Engineer: The target is Phage-Barnase-EndoU-ColicinE5/D-RelE like nuclease 2 domain-containing protein: MNVVISKNRVPIRLTDERWVHITEEHSEMAGYYFEILETIENPEVIYKGREGEFIAVKEIEKSKYIVVIYKETSKEDGFVITSFLTKRKKQLERRPKIWEK

The starting nanobody, numbered sequentially along its chain, is: QVQLVESGGGLVQAGGSLRLSCAASRYTFSDYLMAWFRRAPGKEREFVAAINWRSGSTYYADSVKGRFTISRDHAKNTVSLQMNSLRPEDTAVYYCAISTITDRPTERYLYDYWGQGTRVTVSA

Here is the predicted structure of the unmutated complex.
Amino acid sequence: MNVVISKNRVPIRLTDERWVHITEEHSEMAGYYFEILETIENPEVIYKGREGEFIAVKEIEKSKYIVVIYKETSKEDGFVITSFLTKRKKQLERRPKIWEK
Amino acid sequence: QVQLVESGGGLVQAGGSLRLSCAASRYTFSDYLMAWFRRAPGKEREFVAAINWRSGSTYYADSVKGRFTISRDHAKNTVSLQMNSLRPEDTAVYYCAISTITDRPTERYLYDYWGQGTRVTVSA
């Protein structure tokens, strides 16, 4: 289990259970464990999810984006919900933007 | 704002069938998914099926593949879920949802619009 600090300065846990879930549901994420953590720490943009989630996005290759969805449960704790790759960043842009590099 | 209204839930014996329907209010995105999710007591919402409104491409959870069929009706602006060979583990509240992010049909966090749900109970 590894922890990174969000842009709101909240520690975000990537638990072993969540990593297993991510790789089982999104097999393309195999090999991207540390990229998930880096995206939370150094996103290009963060959008707001419907239920208070944060959606961090970073381009990792030309027109290929990593998306990390995480939650802050308190000022002292949060966790990664899921992560996947997408080529369709424009479809995310309709969401409220809450942080931008 | 999009409104989604589910119907067709009820009580059914194992091995039986139900057809759920979801009506969407006057709303059109150019490219979107309509999907069914379900929530059993004490569990998180899980993906059941989705259809891309424009292309008609369909997606199913492994647990329902071969038993459930999602379809769309452009004229009525509805999506339907035909559920055959129902099992007690299919008991849940079924929700209709819309996402404008079309390459991740199973990811519930990408669905912005949700109906109120319709209850399905499958008795042994």
């Amino acid at each position: 289990m590894n922890v990174v600090i969000s842009k709101n300065r909240v520690p975000i846990r990537l638990t072993d259970e969540r990593w297993v879930h991510i790789t089982e549901e999104h097999s393309e994420m195999a090999g991207y464990y540390f990229e998930i953590l880096e995206t939370i720490e150094n996103p290009e943009v963060i959008y707001k999810g419907r239920e208070g989630e944060f959606i961090a996005v970073k381009e990792i290759e030309k027109s290929k984006y990593i998306v990390v969805i995480y939650k802050e449960t308190s000022k002292e704790d949060g966790f990664v919900i899921t992560s996947f790759l997408t080529k369709r960043k424009k479809q995310l842009e309709r969401r409220p933007k809450i942080w931008e590099k | 704002q999009v409104q989604l209204v589910e119907s067709g839930g009820g009580l059914v014996q194992a091995g039986g069938s139900l057809r759920l329907s979801c009506a969407a209010s006057r709303y059109t995105f150019s490219d979107y998914l309509m999907a069914w999710f379900r929530r059993a007591p004490g569990k998180e919402r899980e993906f059941v099926a989705a259809i891309n409104w424009r292309s008609g491409s369909t997606y199913y959870a492994d647990s329902v593949k071969g038993r459930f069929t999602i379809s769309r009706d452009h004229a009525k602006n509805t999506v339907s879920l035909q559920m055959n060979s129902l099992r007690p583990e299919d008991t849940a509240v079924y929700y209709c949802a819309i996402s404008t992010i079309t390459d991740r049909p199973t990811e519930r966090y990408l669905y912005d619009y949700w109906g109120q749900g319709t209850r399905v109970t499958v008795s042994a």

Analyst: All structures and binding outcomes here are predictions, with no experimental measurements behind them.

Engineer: In the binder's CDR3, E107 hydrogen-bonds to target H26 and rests on T82, while binder Y109 lies against target E53, I69 and I81. How would you describe the impact of E107→Q with Y109→I?

Analyst: Negative, most likely, so the starting design remains the incumbent. The variant has no reliable placement on the target. Isoleucine may cover that patch less well than a ring, though glutamate's charge is lost too.

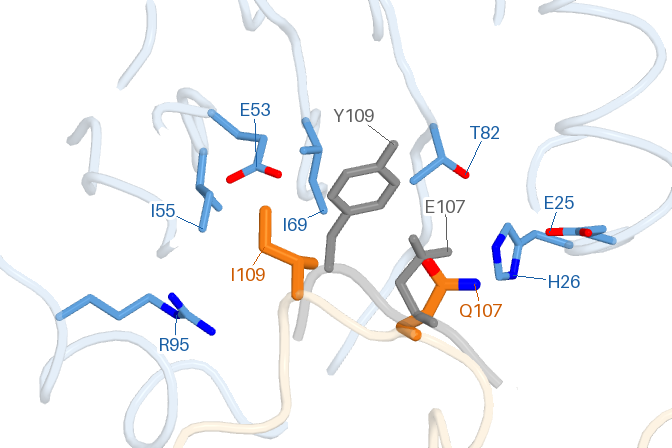
Y109→I and E107→Q near target H26, E53, I69 and T82, with old side chains gray, new ones orange and target residues blue. Dashes in these pictures mark polar contacts in a single prediction; the description keeps to bonds found in a majority of the models.

Engineer: Also in CDR3, R104 forms a salt bridge with target E28, touches F84 and hydrogen-bonds to L85's backbone. Binder Y111 grazes target R50 and R95. Verdict on R104→F, E107→Q, Y109→P and Y111→E?

Analyst: Predicted to be detrimental, with no trustworthy bound structure. Proline restricts the backbone and could distort the loop, but any of the four edits may contribute.

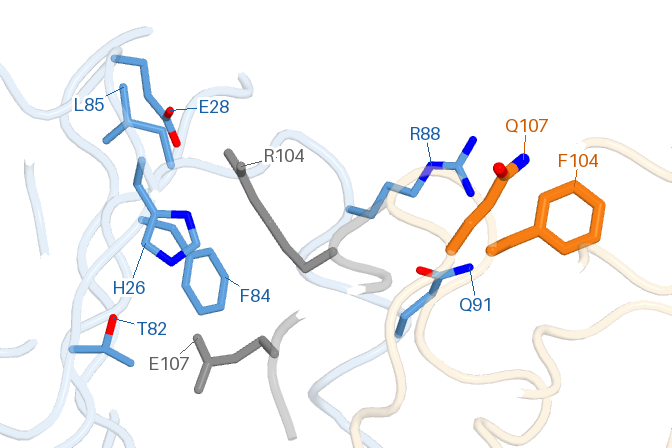
R104→F and E107→Q, overlaid on the incumbent's pose, near target H26, E28, T82 and F84.

Engineer: CDR3's L110 touches target F84 and makes a backbone hydrogen bond with R95. Binder D112 pairs with target R95 and makes a backbone hydrogen bond with R50. Would L110→Y with D112→G hurt the binder's grip?

Analyst: Yes, it is expected to weaken binding, and the new contacts are uncertain. Glycine cannot form the salt bridge, and tyrosine may fit poorly in leucine's place.

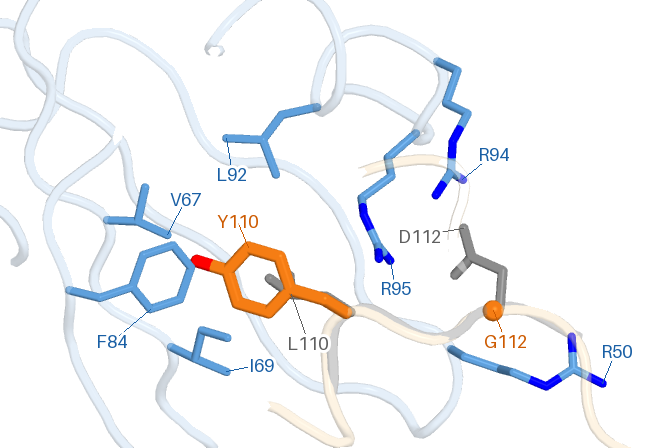
L110→Y and D112→G, overlaid on the incumbent's pose, near target R50, F84 and R95.

Engineer: Earlier in CDR3, T100 only brushes target Q91 and R94, and binder I101 sits against target Q91 and L92. Judge T100→D with I101→F: does binding drop?

Analyst: No, predicted binding climbs sharply, and this becomes the incumbent. D100 forms a salt bridge with target R95, while F101 keeps isoleucine's partners and adds target F84, T86 and R88. An acid probably suits this arginine-rich stretch, and the larger ring covers more surface. Either or both could explain the gain.

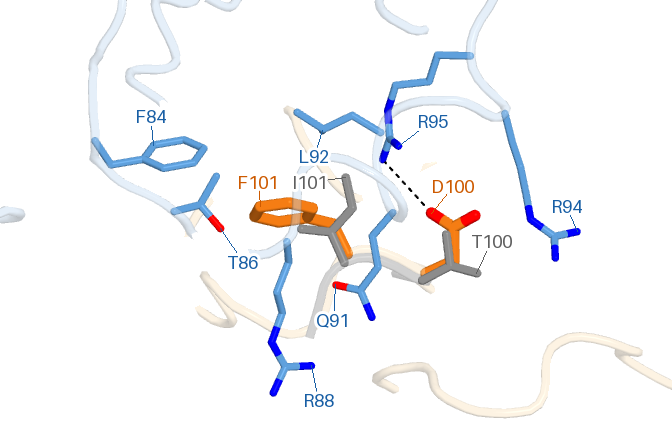
I101→F and T100→D among target F84, T86, R88, Q91, L92 and R95.

Engineer: CDR1's D31 now skims target R88 and Q91, and binder Y111 skims target R50. Binder F101 has its broad footprint, and R104 still pairs with target E28. What is the impact of D31→S, F101→L, R104→S and Y111→F?

Analyst: Strongly negative, most likely. L101 retains only target R88 and Q91, and S104 hardly reaches the surface. The binder shifts, gaining some packing through E107 and Y109 but losing D100's salt bridge and T102's hydrogen bonds to target Q91. The smaller side chains may leave this part of the loop poorly anchored.

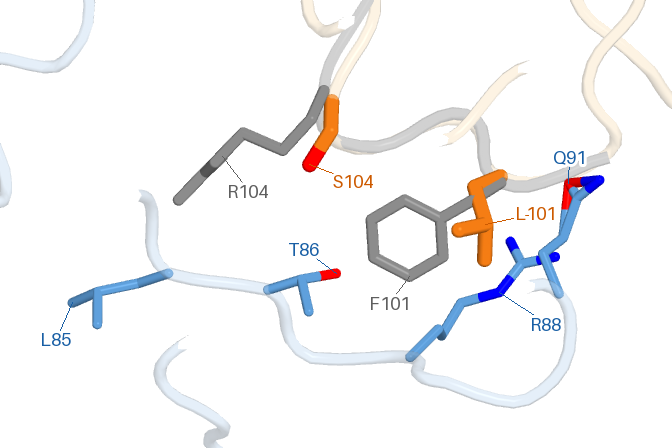
F101→L and R104→S near target L85, T86, R88 and Q91, with the old binder overlaid on the new pose.

Engineer: The incumbent's L110 nestles against target I69 and F84, while its Y111 has only that glancing contact. Verdict on L110→I with Y111→A?

Analyst: Highly detrimental in the prediction, with no dependable pose. Isoleucine branches closer to the backbone and may not fit like leucine. The tyrosine could also be supporting the loop's shape.

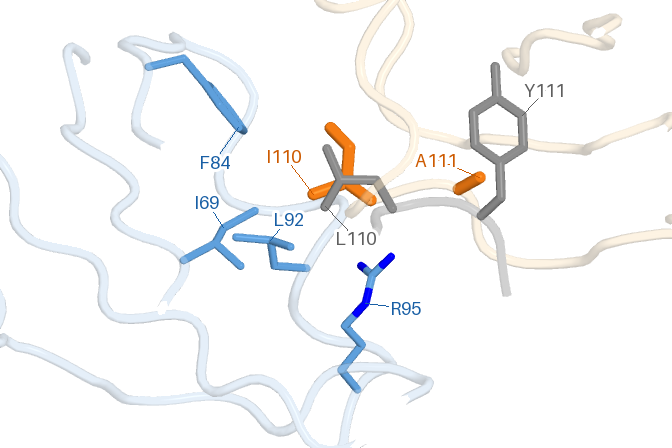
L110→I and Y111→A beside target I69, F84, L92 and R95.

Engineer: Binder E107 currently rests on target T82, next to the patch under L110. Would E107→Q with L110→H hurt the grip?

Analyst: Yes, predicted binding weakens greatly, and no clear binding arrangement emerges. The more polar histidine may be a poor partner for target I69 and F84, although its effect is not isolated.

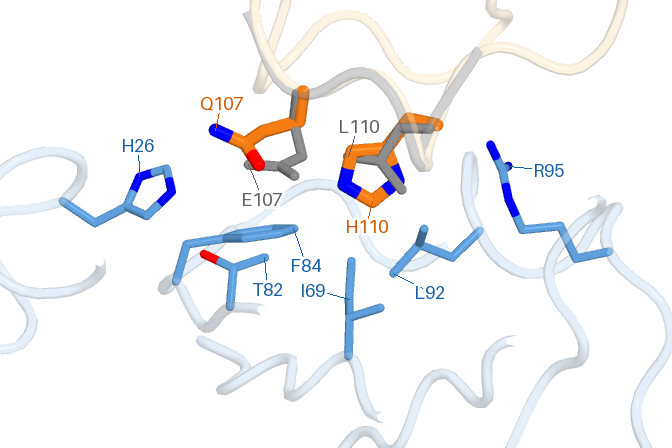
L110→H and E107→Q beside target H26, I69, T82 and F84.

Engineer: CDR1's F29 has no lasting target contact, whereas binder R104 engages target E28, F84 and L85. Judge F29→Y with R104→V: does binding drop?

Analyst: No, it is predicted to climb, and both edits join the incumbent. Y29 now leans on target R94. V104 keeps the packing against target F84 but gives up the salt bridge and hydrogen bond, which suggests that those polar contacts are dispensable. The gain could come from either edit.

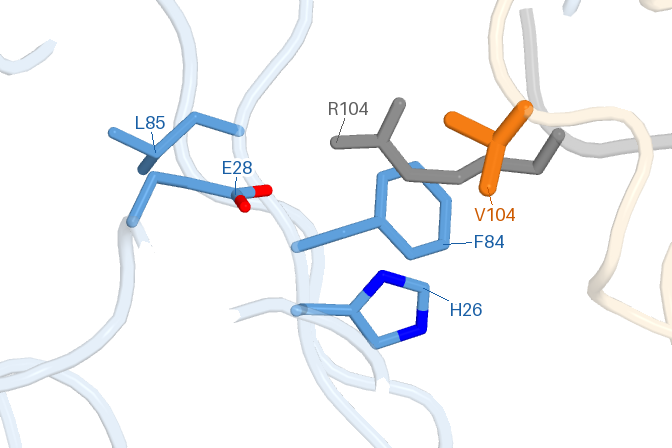
R104→V beside target H26, E28, F84 and L85.

Engineer: CDR2's R54 makes no consistent contact. Binder E107 now hydrogen-bonds to target H26 and T82 and touches F84. How would you describe the impact of R54→S with E107→M?

Analyst: Negative, most likely, so neither edit is kept. M107 trades the hydrogen bonds for packing against target I69, T82 and F84, and binder L110 adds contact with target L92 and R95. The contacts do not reveal whether that trade or an indirect effect of losing the arginine is responsible.

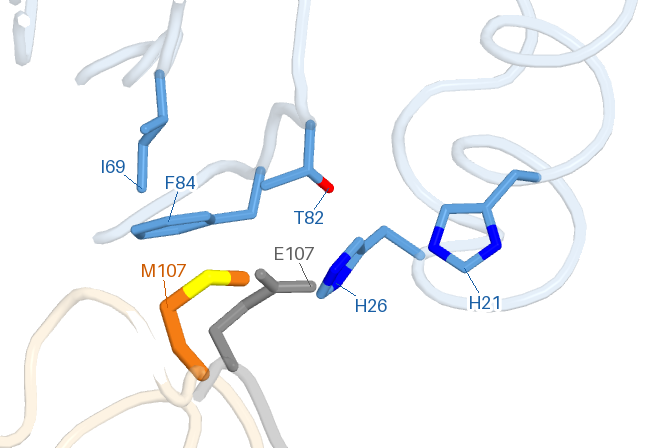
E107→M among target H21, H26, I69, T82 and F84.

Engineer: Binder D100 now forms salt bridges with both target R94 and R95, and binder Y111 still grazes target R50. Verdict on D100→R with Y111→P?

Analyst: Predicted to be severely detrimental, with no convincing placement. The new arginine would probably repel the target's two, and proline may also bend CDR3 out of shape.

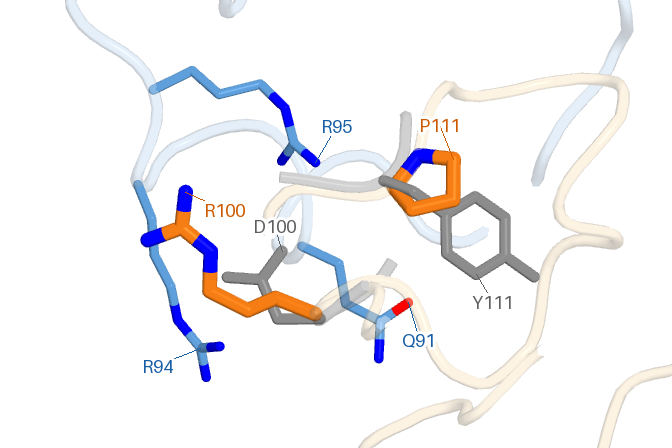
D100→R and Y111→P, overlaid on the incumbent's pose, near target Q91, R94 and R95.

Engineer: The binder's D100 and D112 both pair with target R95, and its F101 and L110 both touch target F84. Would D100→P, F101→A, L110→Q and D112→P hurt the grip?

Analyst: Yes, binding is expected to weaken drastically, and the pose is unresolved. Removing two acids and two large hydrophobic side chains while adding prolines probably disrupts charge pairing, packing and loop shape together.

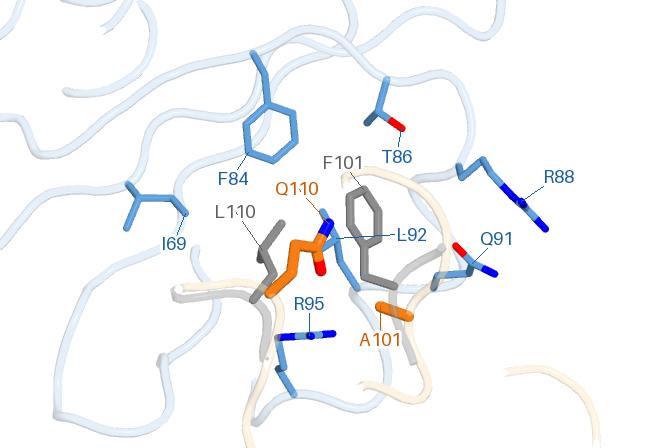
F101→A and L110→Q, overlaid on the incumbent's pose, near target I69, F84, L92 and R95.

Engineer: In CDR3, S99 brushes target R95, T106 brushes target H26, and R108 has no stable contact. E107 still hydrogen-bonds to target H26 and T82. Judge S99→T, T106→S, E107→M and R108→L: does binding drop?

Analyst: No, computed binding climbs, and all four edits carry forward. T99 hydrogen-bonds to target R95, M107 lies across target I69, T82 and F84, and S106 and L108 make no lasting contact. Binder Y109 gains target I69 and binder L110 gains target L92, while F101 lets go of target R88. The same methionine appears in the weaker variant with R54→S, so the accompanying edits probably matter, perhaps through T99's new bond.

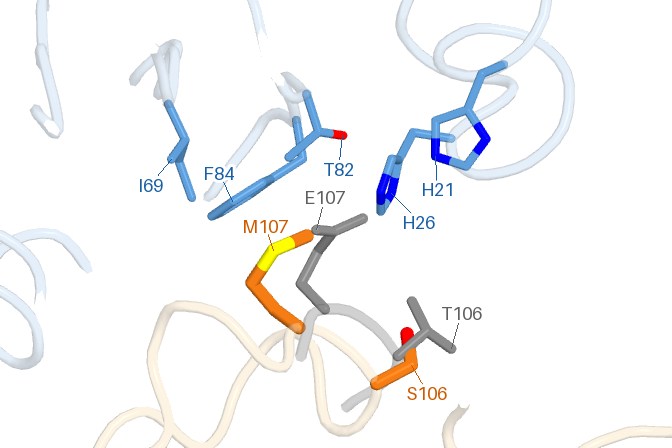
E107→M and T106→S near target H21, H26, I69, T82 and F84.

Engineer: Binder D100 bridges target R94 and R95, and binder Y109 covers target E53, I69 and I81. What is the impact of D100→E with Y109→F?

Analyst: Strongly negative, most likely. E100 keeps target R94 and makes a backbone hydrogen bond with Q91, but loses R95. F109 retains tyrosine's partners. Binder R45 gains a salt bridge to target E51, and binder T102 loses packing against target Q91. The longer acid may be misaligned for bridging both arginines, though the missing hydroxyl could matter too.

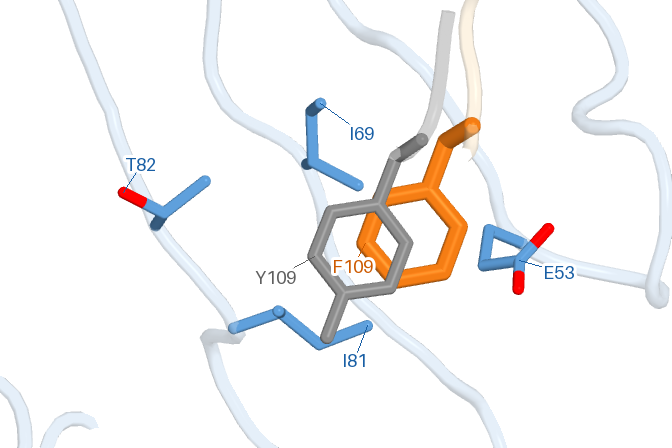
Y109→F beside target E53, I69, I81 and T82.

Engineer: The binder's Y29 leans on target R94, its F101 and V104 share target F84, and its Y109 reaches target I81. Verdict on Y29→F, F101→V, V104→G and Y109→P?

Analyst: Very detrimental, as modelled. F29 and G104 scarcely reach their partners, V101 loses target T86, and P109 loses target I81. Binder L110 and the framework's W114 also shed packing. New salt bridges from binder D31 and R45 apparently cannot offset such widespread thinning of the interface.

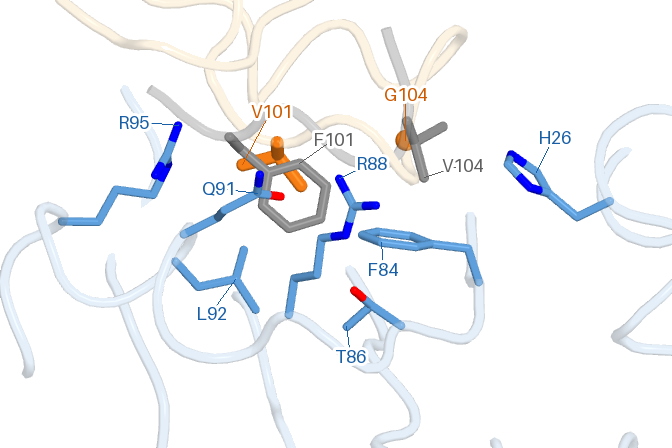
F101→V and V104→G near target F84, T86, Q91 and L92.

Engineer: Binder D31 skims target R88 and Q91, and L110 now lies against target F84, L92 and R95. Binder Y109 keeps its patch, and D112 its salt bridge. Would D31→G, Y109→W, L110→E and D112→T hurt the grip?

Analyst: Yes, predicted binding is far weaker, without a credible pose. Burying glutamate against hydrophobic residues is probably costly, and tryptophan's bulk or the lost salt bridge may add to that.

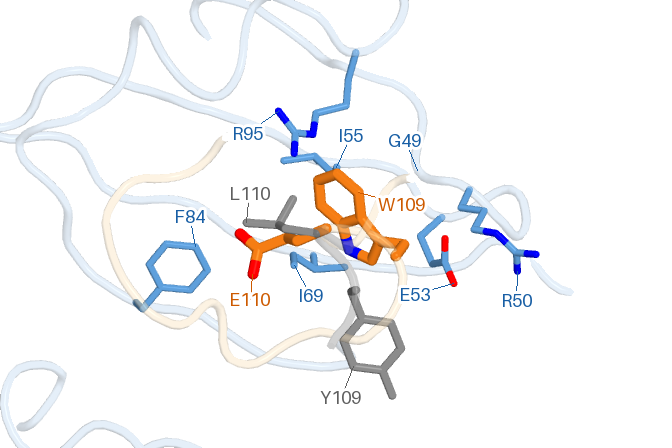
Y109→W and L110→E, overlaid on the incumbent's pose, near target E53, I69, F84 and R95.

Engineer: Binder Y29 and D100 both touch target R94, with the acid also pairing with target R95. Judge Y29→F with D100→T: does binding drop?

Analyst: Yes, it drops in the prediction. Both replacements still touch target R94, but the salt bridges disappear. That points to the value of aspartate's charge, without excluding a role for tyrosine's hydroxyl.

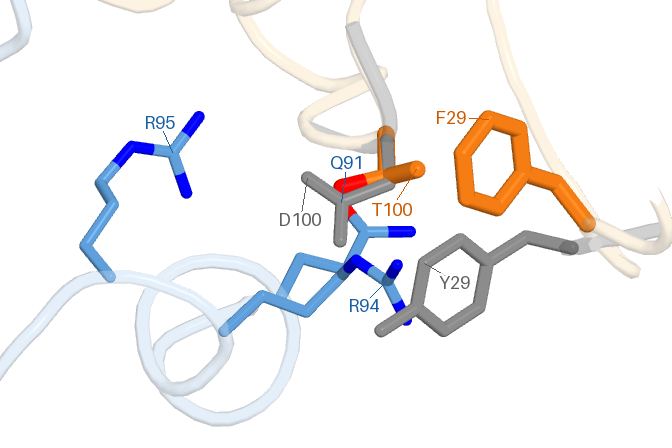
D100→T and Y29→F beside target Q91, R94 and R95.

Engineer: CDR1's Y27 grazes target R94. In CDR3, T102 hydrogen-bonds to target R88 and Q91, D103 hydrogen-bonds to target T86, and D112 pairs with target R95. How would you describe the impact of Y27→N, T102→R, D103→T and D112→L?

Analyst: Heavily negative, most likely, and the binder cannot be placed with confidence. Losing two acids and adding an arginine probably makes the loop a poor match for this positively charged surface.

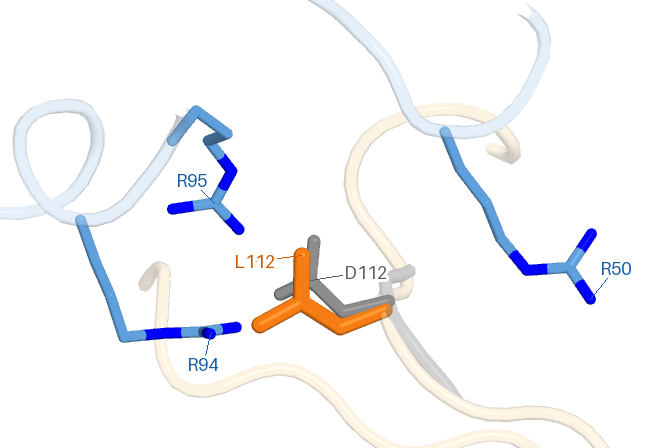
D112→L, overlaid on the incumbent's pose, near target R50, R94 and R95.

Engineer: Binder M107 spans target I69, T82 and F84, and binder Y109 spans target E53, I69 and I81. Verdict on M107→I with Y109→L?

Analyst: Predicted to be sharply detrimental. I107 touches target H26 and F84, and L109 keeps target E53 and I81, so neither reaches I69. Binder T102 and W114 lose packing as well. Reach and shape seem to matter here beyond hydrophobicity alone.

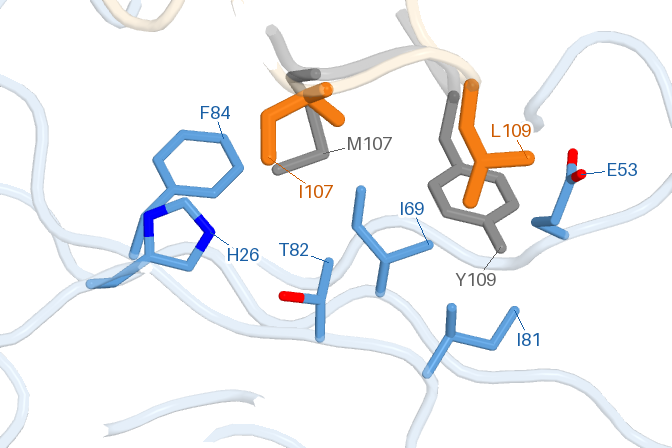
M107→I and Y109→L among target H26, E53, I69, I81, T82 and F84.

Engineer: With binder Y109 on that same patch and L110 against target F84, L92 and R95, would Y109→K with L110→F hurt the grip?

Analyst: Yes, binding is expected to be much weaker, and no settled pose appears. Lysine could in principle pair with target E53, but its charge may suit the neighboring isoleucines poorly, and phenylalanine may crowd leucine's site.

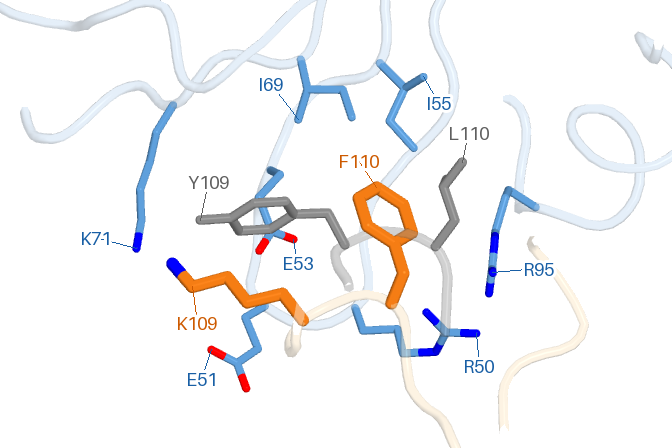
Y109→K and L110→F near target R50, E53, I55, I69 and R95.

Engineer: Which design is best overall?

Analyst: The incumbent, carrying F29→Y, S99→T, T100→D, I101→F, R104→V, T106→S, E107→M and R108→L. It is predicted to bind far better than the starting design, with moderate confidence in the modelled interface. Its sequence is: QVQLVESGGGLVQAGGSLRLSCAASRYTYSDYLMAWFRRAPGKEREFVAAINWRSGSTYYADSVKGRFTISRDHAKNTVSLQMNSLRPEDTAVYYCAITDFTDVPSMLYLYDYWGQGTRVTVSA

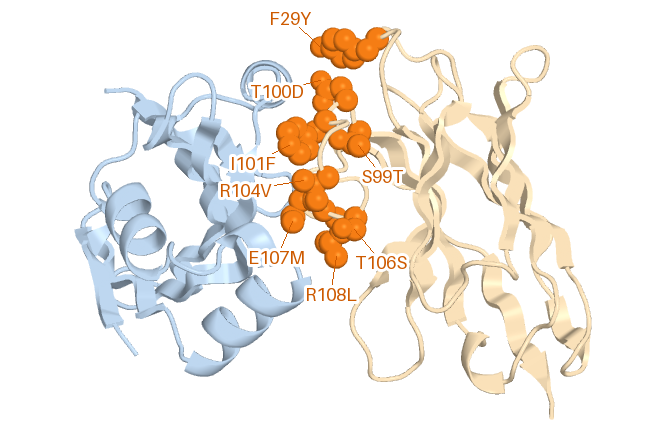
The whole final complex, with the target pale blue, the binder pale orange and side chains that differ from the start as orange spheres.

Engineer: What does this target want from a binder?

Analyst: The predictions favor a CDR3 that brings acids to the target's arginines and close-fitting hydrophobic side chains to its strands. Binder D100 pairs with target R94 and R95, and binder D112 with target R95. The binder's aromatic F101 and its V104, M107 and L110 surround target F84, while its Y109 covers target E53, I69 and I81. Small polar residues at binder positions 99, 102 and 103 supply hydrogen bonds, and the rings of binder Y29 and W114 rest on target R94 and R50, respectively.

They disfavor added positive charge near those arginines, prolines in CDR3, and smaller side chains at 101 or 109. Every variant replacing binder Y109, L110 or D112 fares worse, as does every one replacing D100 or F101. Because the edits always come in groups, these preferences are inferences, but they argue for keeping those five side chains and treating even conservative swaps there with caution.